Teaching a nanobody to fit a Roadblock/LAMTOR2 domain-containing protein

The target is a Roadblock/LAMTOR2 domain-containing protein from Rhodobacterales.

Target sequence: MVVDELNTLRDSVSGCQMVAFADLSAHMILVTDSKTSHPREVLDDLCDEAATLLGRRGVPALGETPSNTAVWATQASLRVFLRAPGEPNDVLCCVCAPNVNVGRLVAKASACLDRISNG

Starting nanobody, our first template, numbered sequentially along the chain: QVQLVESGGGLVQAGGSLRLSCAASGFSDNVFQMAWYRQAPGKEREWVAAINVIYGDARYADSVKGRFTISRDNAKNTVYLQMNSLKPEDTAVYYCNVKLFGRSSRTKHYWGQGTQVTVSA

Folding the sequences together gives this model.
């Protein structure tokens, strides 16, 4: 059922290529959408990127608060990382084509995260 | 009702070995991760090792990599932590943690009561 939620999110946004759910406290991607197949190192790198961009709970940068949303856009890709409000180590990761509408993606991803995170 | 029961802790001399077990019961087959955390006196709880139940991958904190091995008995919902070459800084209460998705697809996490590991010089 959780994989179905990730598949639905991926399919609901044109240009979305990969959806993954991470536990930042254990430094691990827990599950991906059903089309995703990547080496563990690629998934570990994605999880580490999420932790870097969002900030880890308990060790915030000086003068900064850890974010609940991070967007990283290049000419090659758009990546969005969302931290669940009630479970700070639950993170939803989306990797998309660069021309995807960020606002729509974040809205859809937030709704998905609200359904799967116990927060 | 979900229960996690840790065992295998104790007192051991530096360089020695211990094997921790965590028997998990009372939940469905939607477990996604089993992990070990530890908390030394006066310190915050820290992650030690995790195993992804779906993919079988294991990850380790840098401080234990090469010395500790996490493994799982798929048939019994039991996770193990084999701890070799133990050091005094490994002294802590070790906690088992399970993360799963419930029937509503919402995440749930469970903690054991902990088992004490003490490594003497």
């Amino acid at each position: 059922m959780v994989v179905d939620e990730l598949n639905t999110l991926r399919d609901s946004v044109s240009g979305c290529q990969m959806v993954a759910f991470a536990d930042l406290s254990a430094h691990m991607i827990l599950v991906t959408d059903s089309k995703t197949s990547h080496p563990r190192e690629v998934l570990d790198d994605l999880c580490d990127e999420a932790a870097t961009l969002l900030g880890r709970r308990g060790v915030p940068a000086l003068g900064e608060t850890p974010s609940n949303t991070a967007v990283w856009a290049t000419q090659a890709s758009l990546r969005v990382f969302l931290r669940a409000p009630g479970e700070p180590n639950d993170v939803l990761c989306c990797v998309c084509a660069p021309n995807v509408n960020v606002g729509r993606l974040v809205a859809k991803a937030s709704a998905c995260l609200d359904r799967i995170s116990n927060g | 009702q979900v229960q996690l029961v840790e065992s295998g802790g104790g007192l051991v001399q530096a360089g020695g070995s211990l094997r921790l077990s965590c028997a998990a019961s009372g939940f469905s087959d939607n477990v996604f991760q089993m992990a070990w955390y530890r908390q030394a006196p006066g310190k915050e709880r820290e992650w030690v090792a995790a195993i992804n139940v779906i993919y079988g991958d294991a990850r380790y904190a840098d401080s234990v990599k090469g010395r500790f091995t996490i493994s799982r008995d798929n048939a019994k919902n039991t996770v193990y932590l084999q701890m070799n070459s133990l050091k005094p800084e490994d002294t802590a209460v070790y906690y088992c943690n399970v993360k799963l998705f419930g029937r509503s697809s919402r995440t749930k996490h469970y903690w054991g009561q902990g088992t004490q590991v003490t490594v003497s010089a």

No experiment stands behind what follows: the structures and the affinity calls alike are computed, not measured.

Design 1. We begin in CDR3 with Ser105Tyr + Arg106Gln. In the template, Ser105 touches the target's Met1 and Val2, while the Arg106 side chain hydrogen-bonds to the backbone of target Asp114 and Ser117. Predicted effect on affinity, Ser105Tyr + Arg106Gln: detrimental. The starting sequence stays the template. Tyr105 actually gains contact, reaching Ile116 and bonding to the backbone of Met1. Gln106 touches Ser117 and pairs with Ile116 only through its backbone, and binder Thr107 loses its own pairing there. Perhaps the extra tyrosine surface doesn't repay the lost arginine bonds.

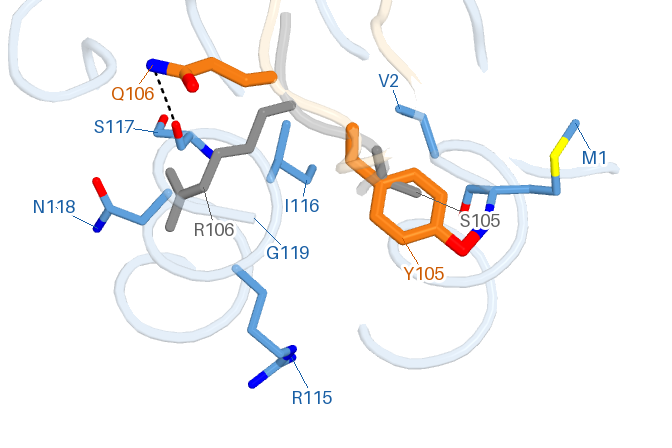
Ser105Tyr + Arg106Gln near target residues Met1, Val2, Arg115, Ile116 and Ser117, with the old side chains gray, the new ones orange and the target blue. Only one of the repeated predictions is pictured each time, with dashes for its possible hydrogen bonds; the text counts only contacts that most of the models share.

Design 2. Now Asn52Ile + Ala58Gln + Arg106Trp. Asn52, in CDR2, touches target Met28, and its side chain bonds to the backbone of Ile29 and Leu30. Ala58 offers a backbone hydrogen bond to Arg40, and Arg106 does what we just saw. With the template as the baseline, the triple mutation is predicted to lower affinity for the target by a wide margin, so it is dropped. The model doesn't settle on a trustworthy placement for any of the three new side chains, so the contacts can't tell us why.

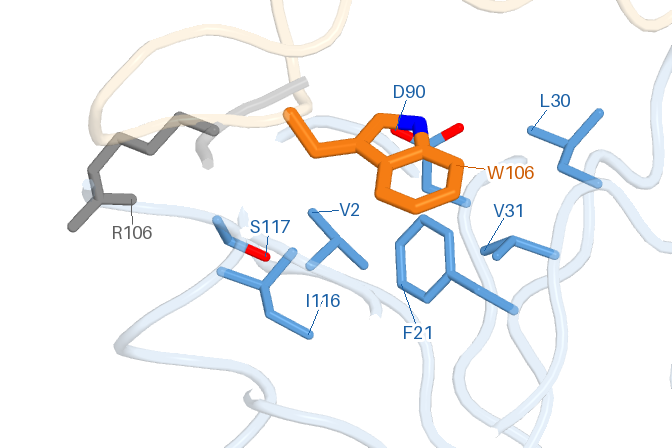
Arg106Trp near target residues Val2, Phe21, Leu30, Val31, Asp90, Ile116 and Ser117.

Design 3. Next, Arg59Phe + Ser105Gln. Arg59 is a busy CDR2 residue: it forms salt bridges with target Asp44 and Asp48, bonds to the backbone of His27, and touches His27 and Met28. Ser105 still sits on Met1 and Val2. Against the template, the Arg59Phe + Ser105Gln variant is predicted to lose on affinity, and the template holds. Phe59 touches Met28 and Arg40, Gln105 keeps only Met1, and binder Lys99 loses its contact with Asp23. The likely cost is charge: phenylalanine has none to offer the two aspartates.

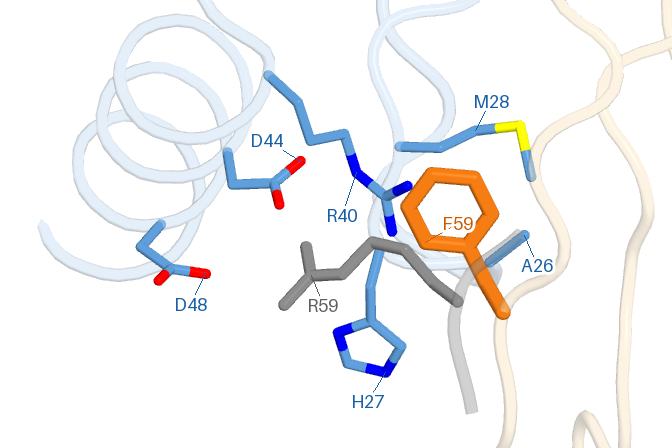
Arg59Phe near target residues Ala26, His27, Met28, Arg40, Asp44 and Asp48.

Design 4. Here we have Ile51Thr + Ala58Glu + Ser105Met. Ile51 only grazes target Met28, Ala58 gives its backbone bond to Arg40, and Ser105 covers Met1 and Val2. In silico, the triple variant's affinity declined relative to the template, which carries on unchanged. Met105 adds Glu5 to its neighbors, Thr51 still only grazes Met28, and Glu58 finds no lasting partner. Binder Arg106 also drops its bond to the Asp114 backbone. Lost hydrogen bonds may matter here, but nothing singles out one mutation.

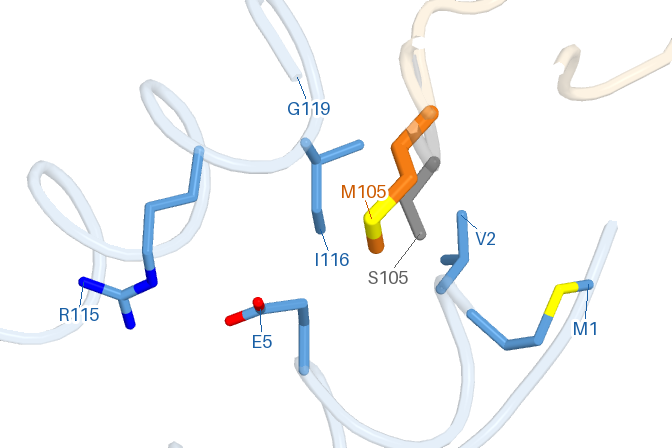
Ser105Met near target residues Met1, Val2, Glu5, Arg115, Ile116 and Gly119.

Design 5. Tyr55Met + Ser104Arg. Tyr55, in CDR2, touches target Val31 and bonds through its side chain to the backbone of Thr32. Ser104, in CDR3, just brushes Arg115. Predicted effect on affinity, Tyr55Met + Ser104Arg: strongly detrimental. We keep the template. Met55 holds Val31 and adds Leu43, but the bond to Thr32 is gone, and binder Phe32 slips off Val31. Arg104 still just brushes Arg115. A plausible reason is that methionine cannot replace the tyrosine hydroxyl's hydrogen bond.

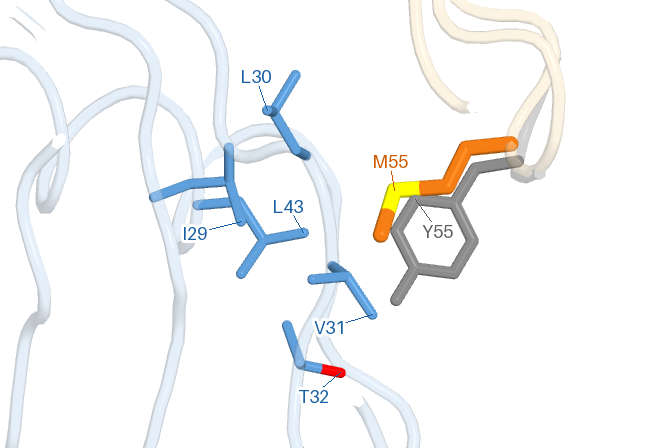
Tyr55Met near target residues Ile29, Leu30, Val31, Thr32 and Leu43.

Design 6. Asn30Gln + Ser105Arg + Thr107Ile. Asn30, in CDR1, has no lasting contact. Ser105 touches Met1 and Val2. Thr107 touches target Phe21, bonds to Asp90 and to the backbone of Asn118, and pairs backbone to backbone with Ile116. With the template as the baseline, this triple mutation is predicted to raise affinity for the target, so it becomes the new template. Gln30 now touches Met1, Arg105 forms a salt bridge with Glu5, and Ile107 trades its side-chain bonds for contact with Phe21 and Ile116, keeping the backbone pairing. The opposite charges of Arg105 and Glu5 are an attractive explanation, though the three mutations arrive together.

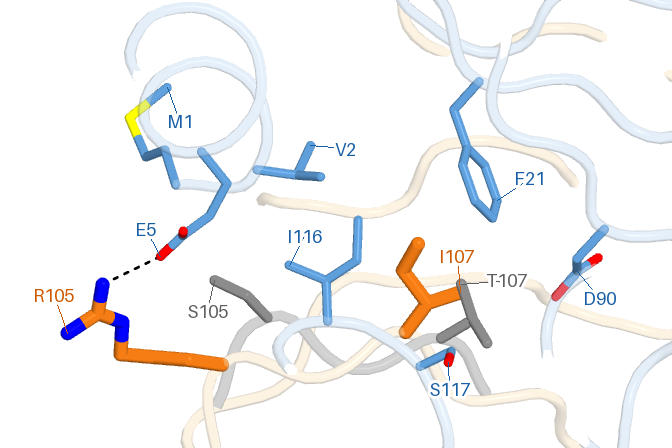
Ser105Arg + Thr107Ile near target residues Met1, Val2, Glu5, Phe21, Asp90, Ile116 and Ser117.

Design 7. Asp57Asn + Ala58Thr + Arg106Lys. In this template Asp57 only skims target Met28, Ala58 has no steady contact, and Arg106 bonds to the backbone of Asp114, Arg115 and Ser117 while touching Ile116. Against the template, the triple variant is predicted to win on affinity, and all three mutations are carried forward. Asn57 now touches Arg40, Thr58 skims Met28, and Lys106 keeps its bonds to the backbone of Arg115 and Ser117 but not Asp114. These are modest changes, and they don't fully explain the gain.

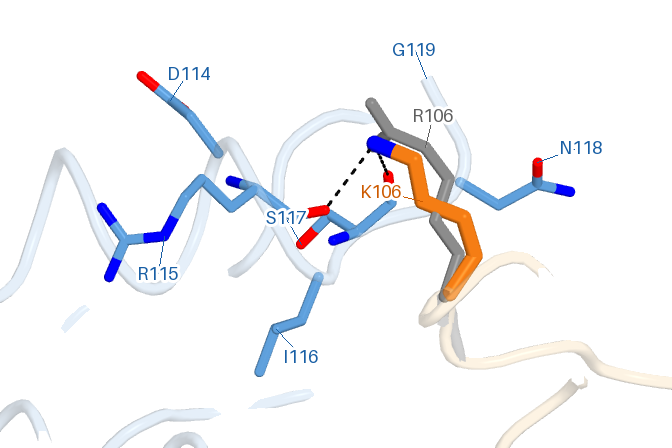
Arg106Lys near target residues Asp114, Arg115, Ile116, Ser117, Asn118 and Gly119.

Design 8. Phe32Asn + Ala50Ser + Asn52Val. Phe32, in CDR1, touches target Val2 and Leu30; Ala50 lightly meets Ala26 and Met28; Asn52 still bonds to the backbone of Ile29 and Leu30. In silico, the triple variant's affinity declined sharply relative to the template, so we go back. Ser50 does gain a bond to the Ala26 backbone, but Asn32 touches nothing steadily and Val52 keeps only Met28. Valine's side chain cannot hydrogen-bond, which probably hurts.

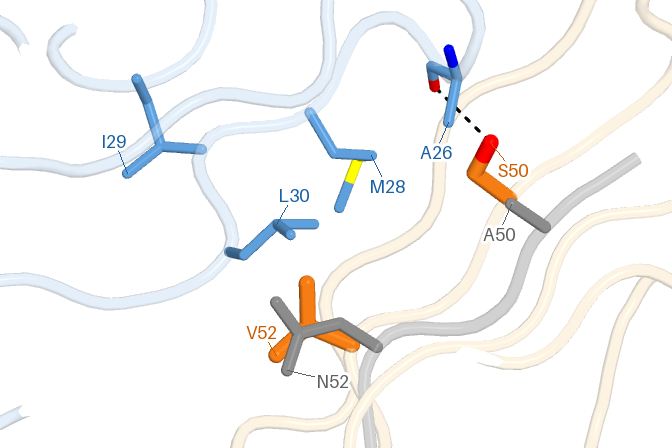
Ala50Ser + Asn52Val near target residues Ala26, Met28, Ile29 and Leu30.

Design 9. Phe32Val + Lys99Phe + Arg105Tyr. Phe32 covers Val2 and Leu30, Lys99 forms a salt bridge with target Asp23, and Arg105 forms one with Glu5. Predicted effect on affinity, Phe32Val + Lys99Phe + Arg105Tyr: detrimental. The template stands. Val32 keeps only Leu30, Phe99 spreads over Phe21, Asp23, Leu30 and Asp90, and Tyr105 touches Met1. Two salt bridges vanish, and the added aromatic contact may not make up for them.

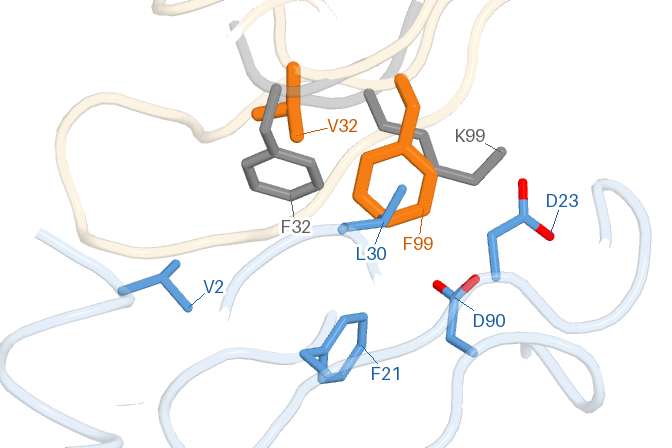
Phe32Val + Lys99Phe near target residues Val2, Phe21, Asp23, Leu30 and Asp90.

Design 10. Arg59Lys + Ile107Val + Lys108Asp. Arg59 has its salt bridge with target Asp44 and its bond to the His27 backbone, Ile107 touches Phe21 and Ile116, and Lys108 makes no steady contact. With the template as the baseline, this variant is predicted to keep affinity for the target at about the same level, and it is not adopted. Lys59 retains both the salt bridge and the backbone bond, Val107 loses its side-chain contact with Ile116, and Asp108 bonds to Asn118. Lysine's matching positive charge likely explains why position 59 copes.

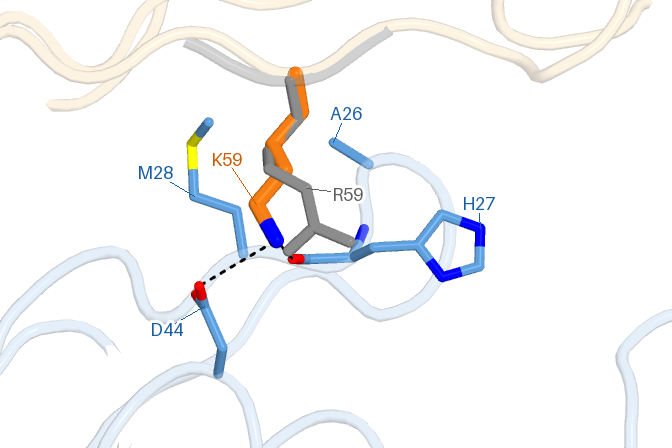
Arg59Lys near target residues Ala26, His27, Met28 and Asp44.

Design 11. Phe32Leu + Asn57Trp + Lys106Trp. Phe32 touches Val2 and Leu30, Asn57 touches target Arg40, and Lys106 bonds to the backbone of Arg115 and Ser117. Against the template, the triple variant is predicted to roughly tie on affinity, so the template remains. Leu32 only grazes its old neighbors, Trp57 adds Leu43, and Trp106 swaps its bonds for contact with Ile116, Ser117 and Asn118. The broad tryptophan surfaces may offset what is lost.

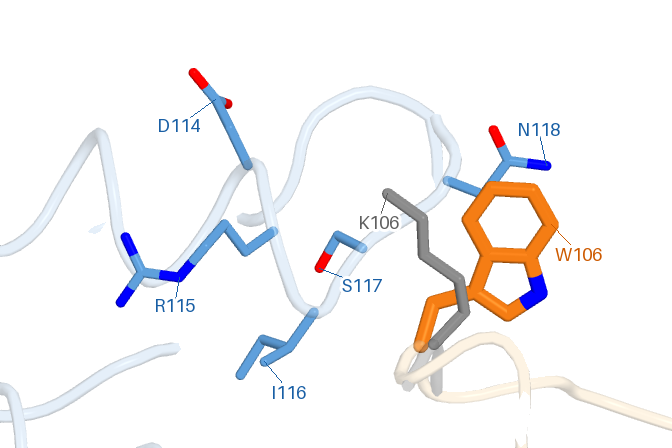
Lys106Trp near target residues Asp114, Arg115, Ile116, Ser117 and Asn118.

Design 12. Ala50Met + Phe101Ile + Arg105Val. Ala50 lightly meets Ala26 and Met28, Phe101 in CDR3 touches target Met1, Val2 and Ile116, and Arg105 pairs with Glu5. In silico, the triple variant's affinity fell far below the template's, and it is set aside. Met50 sits more firmly on Ala26 and Met28, but Ile101 keeps only Val2, and Val105 touches Met1 with no charge for Glu5. Losing both the aromatic ring and the salt bridge is the probable trouble.

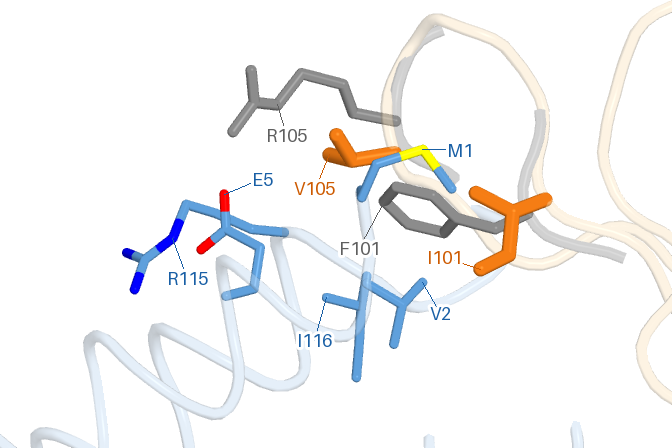
Phe101Ile + Arg105Val near target residues Met1, Val2, Glu5, Arg115 and Ile116.

Design 13. Phe32Lys + Arg59Tyr. Phe32 covers Val2 and Leu30, and Arg59 holds Asp44 and the His27 backbone. Predicted effect on affinity, Phe32Lys + Arg59Tyr: strongly detrimental. No change of template. The whole nanobody shifts on the target. Lys32 merely grazes Met28 and Leu30, Tyr59 touches only His27, and binder Asn52 loses both backbone bonds. Tyrosine cannot form the salt bridge with Asp44, which may help loosen the original placement.

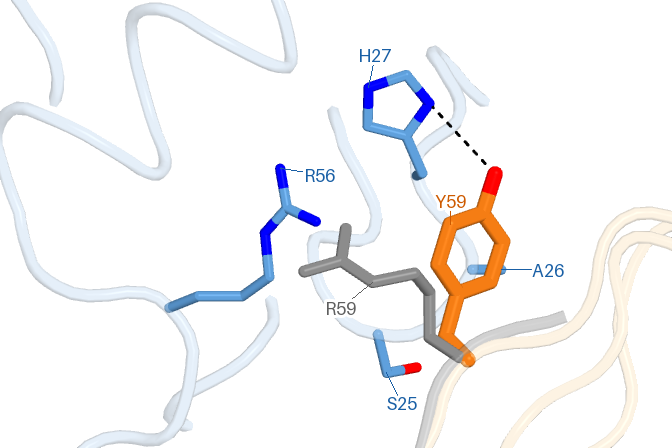
Arg59Tyr near target residues Ser25, Ala26, His27 and Arg56, with the old binder laid onto the new pose.

Design 14. Gln30Val + Asn52Trp + Phe101Gln. Gln30 grazes Met1 and Val2, Asn52 bonds to the backbone of target Ile29 and Leu30, and Phe101 covers Met1, Val2 and Ile116. With the template as the baseline, this variant is predicted to lower affinity for the target; the template continues. Trp52 keeps both backbone bonds and adds contacts with Ile29, Leu30, Arg40 and Leu43. Yet binder Ile54 and Tyr55 come off Val31, and Gln101 loses Ile116. Perhaps the bulky tryptophan crowds its neighbors.

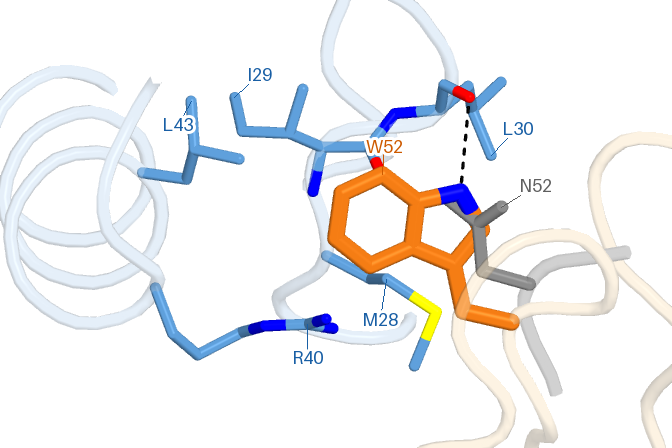
Asn52Trp near target residues Met28, Ile29, Leu30, Arg40 and Leu43.

Design 15. Asn57Pro + Ile107Val + His109Asn. Asn57 touches Arg40, Ile107 touches Phe21 and Ile116, and His109, late in CDR3, bonds to target Glu87 and Asp90. Against the template, the triple variant is predicted to lose heavily on affinity, and we discard it. Pro57 still touches Arg40, and Val107 keeps Phe21 and the backbone pairing. Asn109, however, only grazes Glu87. Its shorter side chain giving up two bonds to acidic residues is a reasonable suspect.

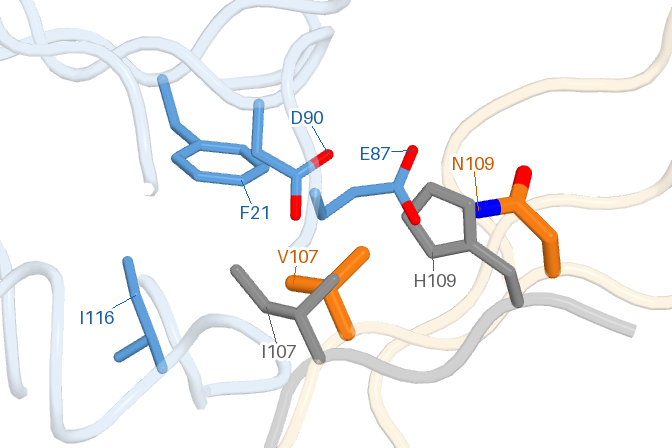
Ile107Val + His109Asn near target residues Phe21, Glu87, Asp90 and Ile116.

Design 16. Asn52Gly + Phe101His. Asn52 has its two backbone bonds, and Phe101 its contacts with Met1, Val2 and Ile116. In silico, the double variant's affinity declined relative to the template, which we retain. Gly52 just grazes Met28, His101 loses Ile116, and binder Tyr55 lets go of both Val31 and Thr32. Glycine has no side chain to make the asparagine's bonds, a likely part of the cost.

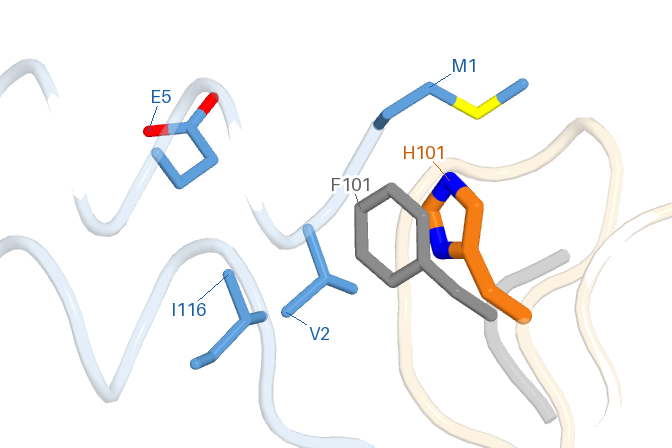
Phe101His near target residues Met1, Val2, Glu5 and Ile116.

Design 17. Phe32Leu + Ile51Arg. Phe32 touches Val2 and Leu30, and Ile51 only grazes target Met28. Predicted effect on affinity, Phe32Leu + Ile51Arg: beneficial. Both mutations enter the template. Oddly, Leu32 now only grazes Val2, and Arg51 still only grazes Met28. The gains are next door: binder Gln30 bonds to the Val2 backbone, Phe101 reaches Glu5, and Ile107 reaches Val2. A smaller residue 32 may let these neighbors settle, but the direct contacts don't explain the result.

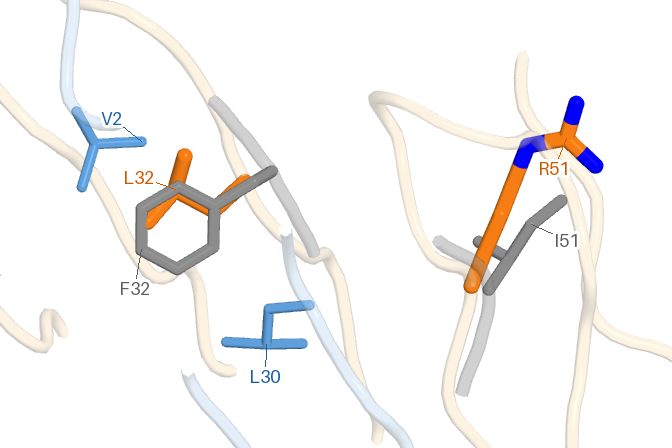
Phe32Leu + Ile51Arg near target residues Val2 and Leu30.

Design 18. Asn52Ile + Arg59Leu + Lys106Tyr. Asn52 and Arg59 hold their usual bonds, and Lys106 now bonds to the backbone of target Asp114, Arg115 and Ser117. With the template as the baseline, this variant is predicted to lower affinity for the target by a large margin, so it goes no further. Ile52 touches Met28 and Leu30, Leu59 only Met28, and Tyr106 moves to Ser117, Asn118 and Gly119. Greasy side chains at 52 and 59 can replace neither the hydrogen bonds nor the salt bridge, which probably weighs most.

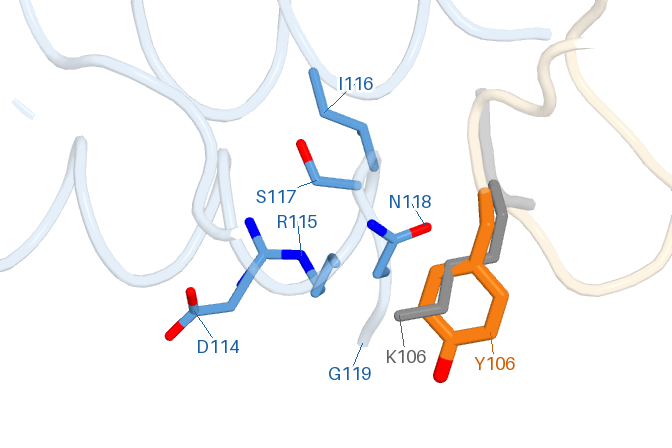
Lys106Tyr near target residues Asp114, Arg115, Ile116, Ser117, Asn118 and Gly119.

Design 19. Leu32Tyr + Asn57Gln. Leu32 grazes Val2, and Asn57 touches target Arg40. Against the template, the double variant is predicted to lose badly on affinity, and the template is kept. Gln57 even adds a bond to Asp44, while Tyr32 only grazes Leu30. But binder Gln30 loses Met1 and the Val2 backbone, and Ile54 leaves Val31. The larger tyrosine may disturb its neighbors, though the pair can't be separated.

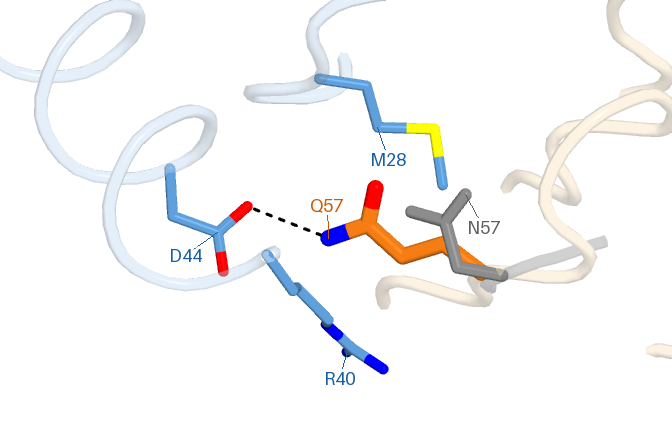
Asn57Gln near target residues Met28, Arg40 and Asp44.

So the overall best is the template from design 17. It carries Asn30Gln + Phe32Leu + Ile51Arg + Asp57Asn + Ala58Thr + Ser105Arg + Arg106Lys + Thr107Ile, and it is predicted to bind far better than the start.

Best design: QVQLVESGGGLVQAGGSLRLSCAASGFSDQVLQMAWYRQAPGKEREWVAARNVIYGNTRYADSVKGRFTISRDNAKNTVYLQMNSLKPEDTAVYYCNVKLFGRSRKIKHYWGQGTQVTVSA

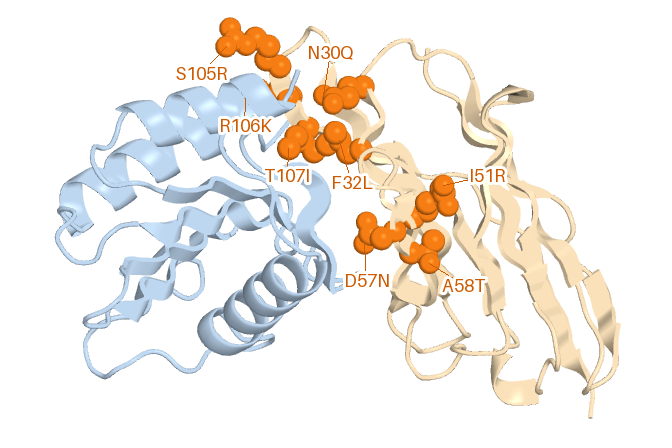
The whole final complex, target pale blue and binder pale orange, with the side chains that differ from the start as orange spheres.

What does this target want from a binder? The predictions favor positive charge where the target is acidic: arginine at 105 for Glu5, arginine or lysine at 59 for Asp44, and lysine at 99 for Asp23. Every uncharged residue tried at these three positions sits in a losing design, though always with company. At 52, they favor asparagine, whose side chain bonds to the backbone of Ile29 and Leu30; isoleucine, valine, glycine and even tryptophan all appear in losers. Tyrosine at 55 and histidine at 109 also look worth keeping, on one trial each.

At 101, keep phenylalanine over Met1, Val2 and Ile116. At 107, isoleucine suits the greasy patch of Phe21 and Ile116, with valine perhaps tolerable. Lysine at 106 is favored, and tryptophan held level once. At 32, leucine fares best, while asparagine, lysine and tyrosine fall in heavy losses. At 57, asparagine is the safe choice.

Above all, avoid trading a salt bridge or a backbone-directed hydrogen bond for mere surface. Most mutations here travel in groups, so treat each lesson as a lead to test one change at a time.